Student: What is the starting design, and how does it sit on its target?

The target, a cation transporter from Bacillales, or possibly one domain of it: MITAKMIVQNMKTEQDKQKVDAVLHDVWGVRQVEADLTTKEVLISYNENAASLHDFEQAIIDCGYQLAPQAE

The starting antibody Fv: VH: QVQLQQSGAELAKPGASVNLSCKASGYTFTSHYMHWVKQRPGQGLEWIGYILAKYGFISYNQQFKDKATLTADKSSSTAYMQLSRLTYEDSSVYYCARLPIYGGGSPYALDVWGTGTTVTVSS VL: DVLMTQIPLSLPVSLGDQASISCRSSQNLQLSDGKSYLEWYLQKPGQSPKLLIYKVSNLASGVPDRFSGSGSGTDFTLKISRVEAEDLGVYYCFQRYFSPPTFGSGTKLEIK

The two are predicted to dock like this:
């Protein structure tokens, strides 16, 4: 199990957070999703044998949100 | 066979409203976003918004936020767009197009488009 | 909004010619793996748009291999190695990385 962090730049409202949370949970292998509207941070815990970070990035882009350039 | 069948042409007067439909068949309706796109005569394409019926999520282009209202009926696999307070600038062809939810087995793009509905606003 | 500029606006060709269409975005469309959410659509006269290419270079199902897509960041190209009559119409690039998603102005591929 791996934990990763993404920055979702245009996640501004509770509705945005709910959307992001829902679409990330559709990705096979996800365990936990924690989103913070203040920091724009989204933490995911997932089974690395079932999914990769790219799968979660794809889900966010598809529902209309923008990711910050990848950081360490 | 995947199809998006759109409702027939609409003739309306300025100030009126119209309701356009997009009926999906050949796939699971809730496995895809439904996007809506406007094309003015002889012009390019403008994105209006989407609805994701699985959760009732809706996103609008800010330009259309007070013009278009998106709804969906899961039981009939139909997405709807209401255009309100029509003006001559709303005369266009309107398309629906689907986008799969992640892992849906389709290309990650608008892979199937509806037949289009022509709306003509005339006094 | 991200502006998508297509060049040329009109591209007259003879059948069998190679064609090249450019799309430039006002913002960098690069995703974490170096890929971009840039798509190409063809709209034939009187028809709905049809997906040709997604994520810059992936051909949609049923699209002939004479079509290819390339580019990264802000500059993208669609190429047709040998134009056929069924390829005529208006080509649109499309970005979904920034909200709102935006289309290019279109390039009309037509016979000389």
């Amino acid at each position: 199990m791996i934990t990763a962090k993404m920055i979702v730049q245009n996640m501004k409202t509770e509705q945005d957070k709910q959307k992001v949370d829902a679409v990330l949970h559709d990705v096979w292998g996800v365990r936990q999703v924690e989103a913070d509207l203040t920091t724009k941070e989204v933490l995911i815990s997932y089974n690395e044998n079932a999914a990769s970070l790219h799968d979660f990035e794809q889900a966010i882009i598809d529902c209309g949100y923008q990711l910050a350039p990848q950081a360490e | 066979q995947v199809q998006l069948q759109q409702s027939g042409a609409e003739l309306a007067k300025p100030g009126a409203s119209v309701n356009l439909s997009c009926k999906a068949s050949g796939y699971t309706f809730t496995s895809h976003y439904m996007h809506w796109v406007k094309q003015r005569p002889g012009q390019g394409l403008e994105w209006i918004g989407y609805i994701l019926a699985k959760y009732g999520f809706i996103s609008y282009n800010q330009q259309f936020k007070d013009k278009a209202t998106l709804t969906a009926d899961k039981s009939s696999s139909t997405a709807y767009m209401q255009l309100s307070r029509l003006t001559y600038e709303d005369s266009s062809v309107y398309y629906c197009a689907r986008l799969p939810i992640y892992g849906g087995g389709s290309p990650y793009a608008l892979d199937v488009w509806g037949t289009g509905t022509t709306v003509t606003v005339s006094s | 909004d991200v502006l998508m500029t297509q060049i040329p606006l009109s591209l007259p060709v003879s059948l069998g010619d190679q064609a090249s269409i450019s799309c430039r975005s006002s913002q960098n469309l690069q995703l974490s793996d170096g890929k971009s959410y840039l798509e190409w659509y063809l709209q034939k006269p009187g028809q709905s748009p049809k997906l040709l290419i997604y994520k810059v270079s992936n051909l949609a199902s049923g699209v002939p291999d004479r079509f290819s897509g390339s580019g990264s960041g802000t500059d993208f190209t669609l190429k047709i190695s040998r134009v056929e009559a069924e390829d005529l119409g208006v080509y649109y690039c499309f970005q979904r990385y920034f909200s709102p998603p935006t289309f290019g102005s279109g390039t009309k591929l037509e016979i000389k």

Tutor: The structures and effects described here come from computer prediction, and real binding may differ. Numbering runs sequentially along each chain. Residues marked HC or LC belong to the antibody's heavy or light chain, and all others are the target's.

The antibody spans two helical stretches. On one, HC Phe57 rests against Lys19 and Ala22, while HC Lys54 and HC Tyr55 engage Asp26. On the other, LC Tyr37 lies against Gln58 and Ile61, and LC Arg96 forms a salt bridge with Asp62. LC Tyr97 and LC Phe98 reach the loop beyond.

Student: The first step combines HC Tyr102 to Arg, LC Asp33 to Tyr and LC Ser99 to Val. If I can only afford variants that improve binding, does this qualify?

Tutor: It qualifies; predicted binding goes up. HC Tyr102 touches Val27 and hydrogen-bonds to Asp55, whereas the arginine only grazes Asp26. LC Tyr33 keeps a hydrogen bond to His54, now involving backbone, and adds packing against Leu53 and Glu57. LC Val99 sits closer against Gly64 than the serine. Extra packing and a more positive charge near an acidic surface may help, though no single mutation can take the credit. This becomes the working design.

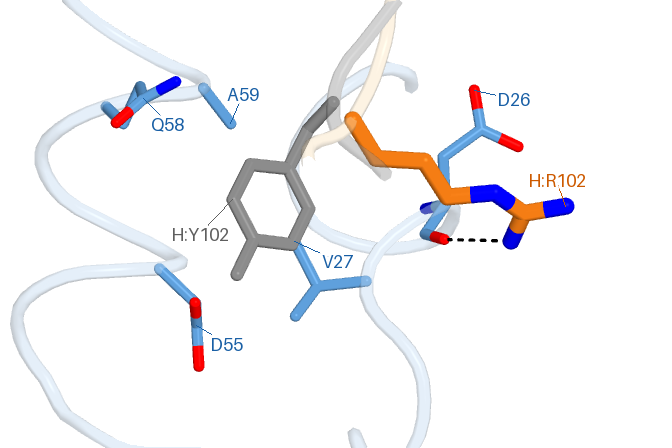
HC Tyr102 to Arg near target Asp26, Val27 and Asp55, with the old side chain gray, the new one orange and target residues blue. Throughout, dashed lines are the polar contacts of just the one model drawn; only those that persist from model to model count as bonds in the text.

Student: Take HC Tyr55 to Leu, LC Tyr97 to Asp and LC Phe98 to His. Is that affinity-enhancing, affinity-reducing or neutral?

Tutor: Strongly affinity-reducing, by prediction, with no reliable placement on the target. In the working design, HC Tyr55 contacts Ala22 and Asp26, LC Tyr97 touches Ile61 and bonds to the Leu67 backbone, and LC Phe98 leans on Gln66. Replacing all these rings probably sacrifices too much contact, so they stay.

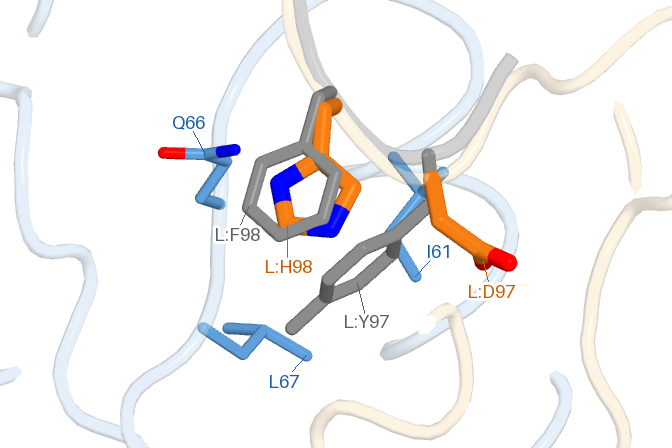
LC Tyr97 to Asp and LC Phe98 to His, overlaid on the earlier pose beside target Ile61, Gln66 and Leu67.

Student: With HC Gly103 to Lys and LC Lys35 to Glu, does the variant bind less well than the working design?

Tutor: No, it is predicted to bind better. Neither original residue has a lasting target contact. HC Lys103 now forms a salt bridge with Asp55, and LC Glu35 touches and hydrogen-bonds to His54. Each seems to suit its neighbor's chemistry, and both carry forward.

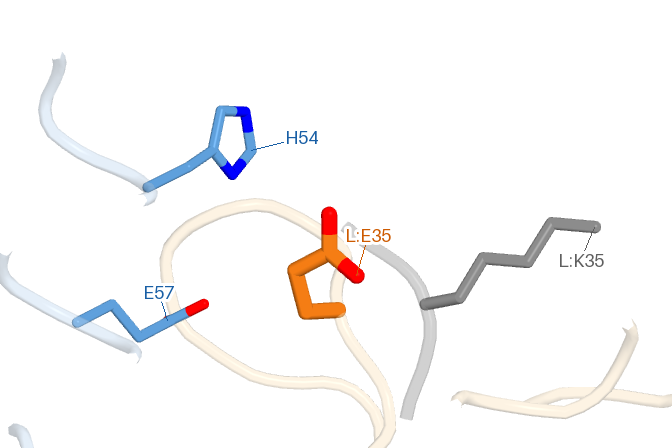
LC Lys35 to Glu beside target His54 and Glu57.

Student: Is HC Tyr50 to Arg expected to increase affinity?

Tutor: Yes, an increase is expected. The tyrosine touches Cys63 and bonds to its backbone; the arginine does the same with Asp62, where its positive charge plausibly suits the nearby acid. HC Tyr33 also gains a bond to that backbone and HC Phe57 reaches Val23, although some hydrogen bonds elsewhere disappear. HC Arg50 joins the working design.

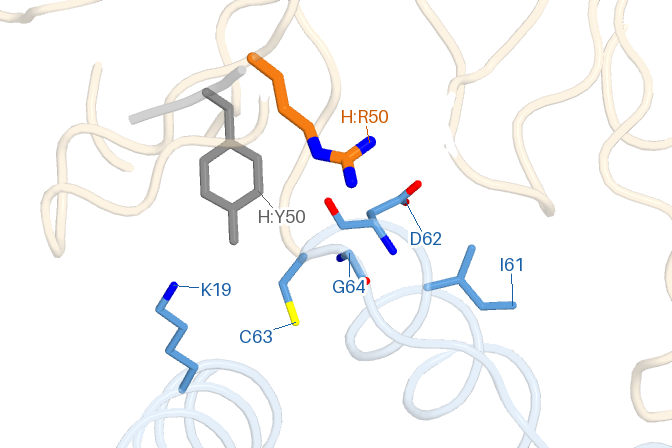
HC Tyr50 to Arg with target Lys19, Asp62 and Cys63.

Student: True or false: HC Phe57 to Leu makes a weaker binder.

Tutor: True, much weaker in the prediction. The phenylalanine covers Lys19, Ala22 and Val23. Leucine keeps Lys19 but otherwise meets Cys63 and Tyr65, and the antibody shifts. HC Arg102 loses the salt bridge it has by now formed with Asp26. The broad ring seems to hold the pose in a way leucine cannot, so it stays.

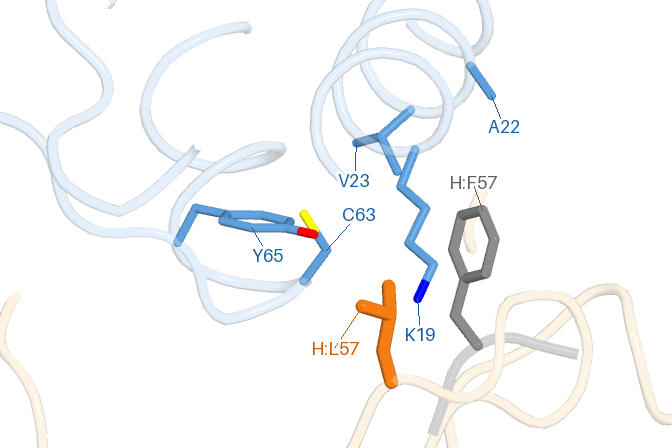
HC Phe57 to Leu among target Lys19, Ala22, Val23, Cys63 and Tyr65.

Student: How does HC Phe57 to Tyr with LC Tyr37 to Arg fare against the working design?

Tutor: Far worse, as modelled, with no dependable pose. HC Tyr57 would bring a hydroxyl to a largely nonpolar contact. LC Arg37 would replace a ring that lies across His54, Gln58 and Ile61 and bonds to Glu57. Either could be responsible, and neither is kept.

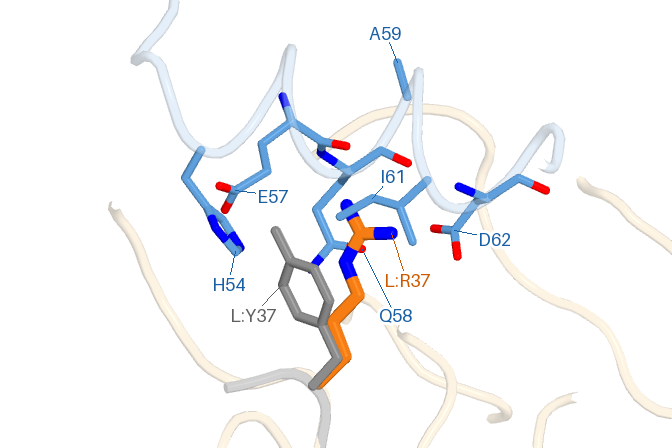
LC Tyr37 to Arg, overlaid on the earlier pose near target His54, Glu57, Gln58 and Ile61.

Student: Consider HC Phe57 to Ile, HC Leu99 to Phe and LC Tyr37 to Phe. Would that earn a place in my budget?

Tutor: It wouldn't; computed binding goes down. HC Ile57 touches Lys19 and Cys63 but misses Ala22 and Val23. HC Phe99 meets Asp62 as the leucine does, and LC Phe37 keeps its packing but has no hydroxyl for Glu57. The lost helix contact echoes HC Leu57, though the effects cannot be separated. The working design stands.

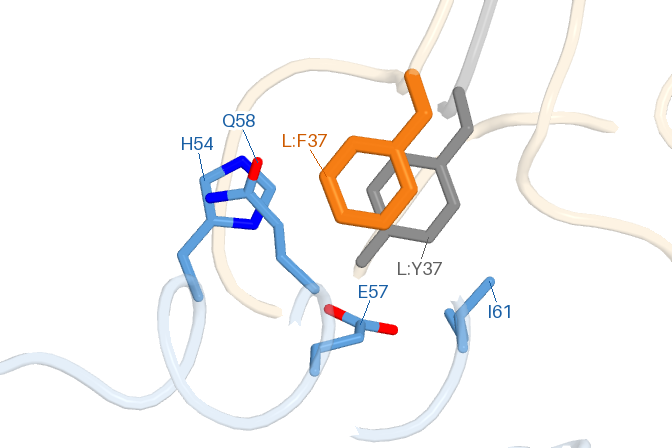
LC Tyr37 to Phe against target His54, Glu57, Gln58 and Ile61.

Student: How would you classify HC Phe57 to Leu together with LC Tyr97 to His?

Tutor: As sharply affinity-reducing in the prediction, so it is dropped. HC Leu57 retains only Lys19. LC His97 just brushes Ile61 and Gln66 and loses the bond to the Leu67 backbone. Since the leucine is costly alone, this says little about the histidine.

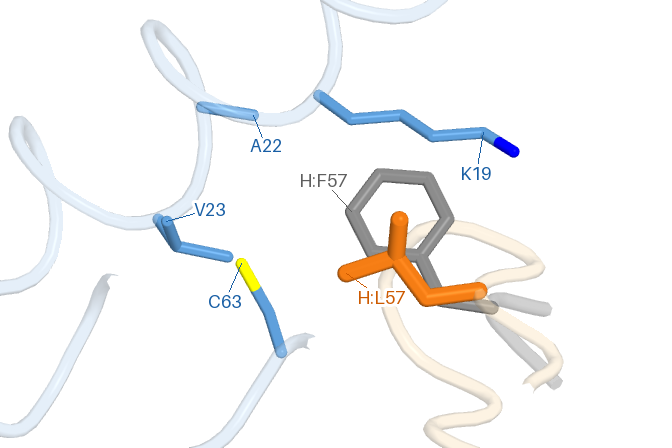
HC Phe57 to Leu near target Lys19, Ala22, Val23 and Cys63.

Student: Does the HC His32 to Tyr variant bind less well?

Tutor: No, it is expected to bind about as well. Neither side chain holds a target contact. Neighboring HC Tyr33 loses its bond to the Asp62 backbone, at no evident cost. The histidine stays.

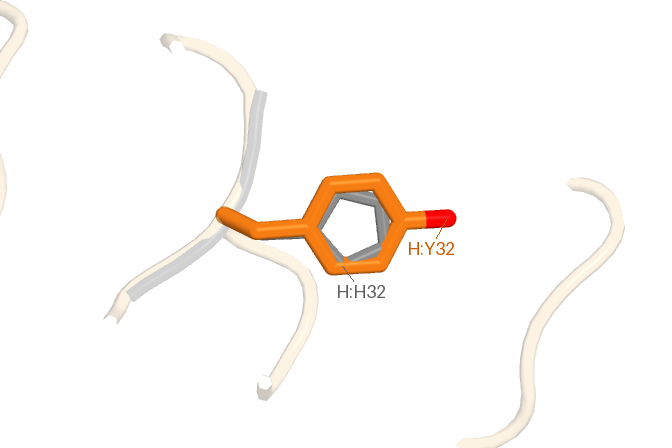
HC His32 to Tyr, with no target residue close enough to draw.

Student: Should HC Leu99 to Pro, HC Lys103 to His and LC Val99 to Ile raise affinity?

Tutor: No; a large decrease is expected, and the complex has no convincing arrangement. Proline may distort the loop where HC Leu99 meets Asp62, and histidine offers Asp55 less positive charge than lysine. LC Val99 by now only skims Gly64. The cause is unresolved, and none is adopted.

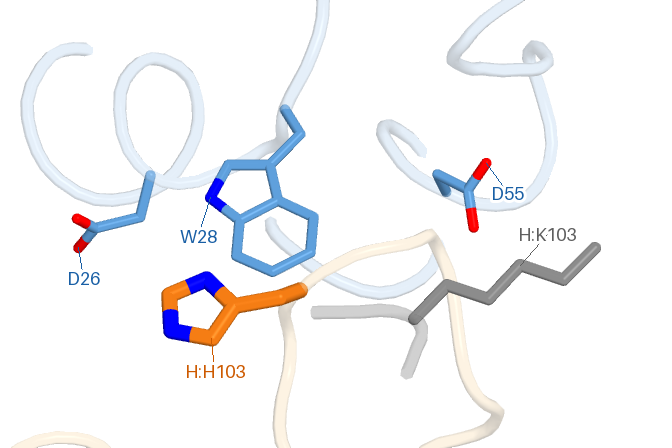
HC Lys103 to His, overlaid on the earlier pose near target Asp26, Trp28 and Asp55.

Student: Now HC Tyr33 to Phe, HC Arg50 to Tyr and LC Glu35 to Lys. True or false: binding weakens.

Tutor: True, predicted binding falls steeply. HC Phe33 still touches Asp62 and Cys63 but cannot bond to their backbone. HC Tyr50 returns from Asp62 to Cys63, and LC Lys35 lets go of His54. These two reversals undo parts of earlier gains, so the missing hydroxyl cannot be blamed alone. The working design is unchanged.

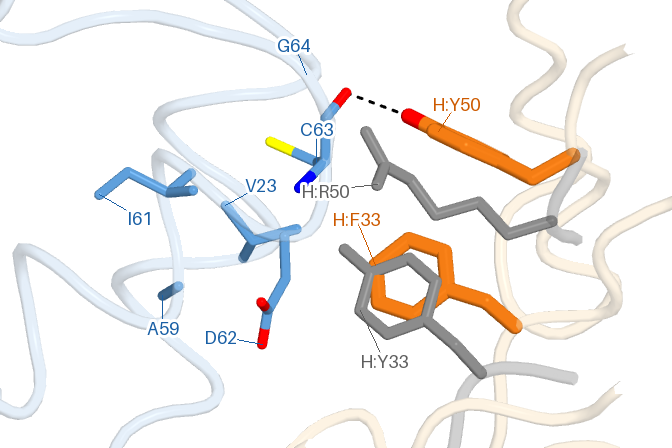
HC Tyr33 to Phe and HC Arg50 to Tyr around target Asp62 and Cys63.

Student: How does HC Leu99 to Phe with LC Arg96 to Ser compare?

Tutor: Much worse by prediction, with no trustworthy pose, so it is set aside. Both original residues meet Asp62, and serine cannot reproduce the arginine's salt bridge and is probably too short for its bond to Gln58. An earlier variant with HC Phe99 still docks, which casts suspicion on the serine without proving it.

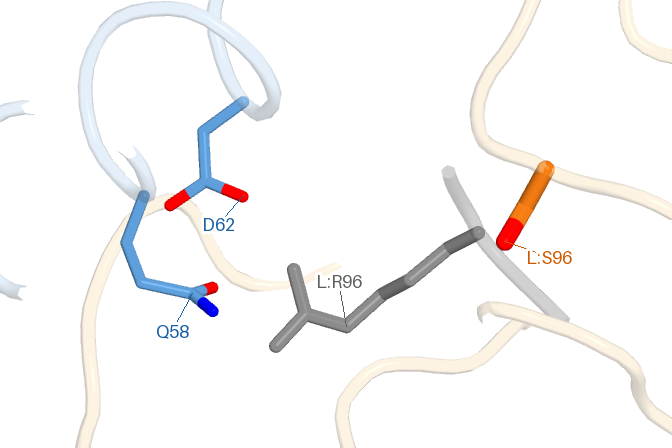
LC Arg96 to Ser with target Gln58 and Asp62.

Student: Does HC Leu110 to Met qualify for my budget?

Tutor: It doesn't; predicted binding is essentially flat. One nonpolar side chain replaces another, and neither has a stable contact with the target. The leucine remains.

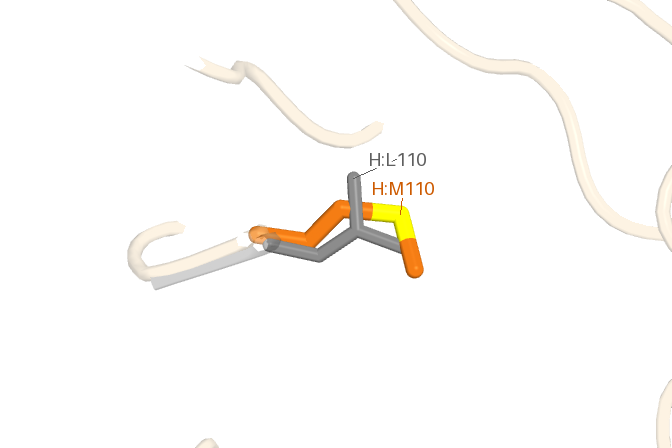
HC Leu110 to Met, with no target residue within drawing range.

Student: Is LC Tyr33 to Asn enhancing, reducing or neutral?

Tutor: Affinity-reducing, as computed. The tyrosine, which in the working design rests on Gln70, gives way to a shorter residue touching His54, and LC Tyr37 loses its bond to Glu57. The ring's reach probably helps at this edge, so it stays.

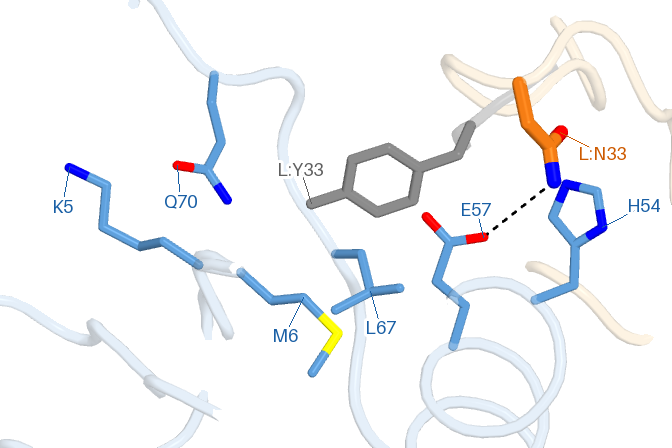
LC Tyr33 to Asn near target His54, Glu57 and Gln70.

Student: With HC Tyr55 to Thr and HC Phe57 to Leu, does the antibody bind less well?

Tutor: Yes, far less well in the prediction, and no credible pose emerges. Smaller side chains replace the rings covering Lys19, Ala22, Val23 and Asp26. The leucine alone could explain the drop, so the threonine's share is unknown. Neither carries forward.

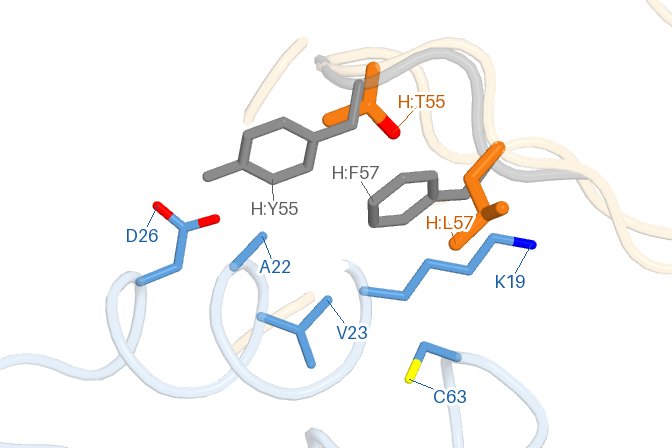
HC Tyr55 to Thr and HC Phe57 to Leu, overlaid on the earlier pose along target Lys19, Ala22, Val23 and Asp26.

Student: Which design comes out best overall?

Tutor: The one from the fourth step, carrying HC Arg50, HC Arg102, HC Lys103, LC Tyr33, LC Glu35 and LC Val99. It is predicted to bind far better than the start, with moderate confidence in its interface.

Its sequence: VH: QVQLQQSGAELAKPGASVNLSCKASGYTFTSHYMHWVKQRPGQGLEWIGRILAKYGFISYNQQFKDKATLTADKSSSTAYMQLSRLTYEDSSVYYCARLPIRKGGSPYALDVWGTGTTVTVSS VL: DVLMTQIPLSLPVSLGDQASISCRSSQNLQLSYGESYLEWYLQKPGQSPKLLIYKVSNLASGVPDRFSGSGSGTDFTLKISRVEAEDLGVYYCFQRYFVPPTFGSGTKLEIK

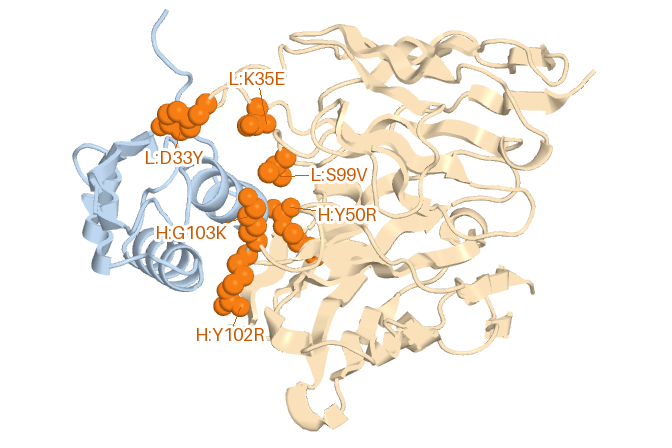
The whole final complex, with the target pale blue, the binder pale orange and side chains that differ from the start as orange spheres.

Student: So what does this target want from a binder?

Tutor: The predictions favor positive side chains facing its aspartates: HC Lys54 and HC Arg102 at Asp26, HC Lys103 at Asp55, and HC Arg50 and LC Arg96 at Asp62. Of these, only HC Arg50 is tested alone. Near His54, they lean toward glutamate over lysine at LC position 35.

They also favor aromatic rings, most clearly HC Phe57 over Lys19, Ala22 and Val23, and LC Tyr33 by Gln70. Combined mutations suggest, less firmly, keeping the hydrogen-bonding tyrosines at HC positions 33 and 55 and LC positions 37 and 97. Avoid shrinking these rings or removing the charges facing the aspartates, and expect little from mild swaps at HC positions 32 and 110, away from the interface.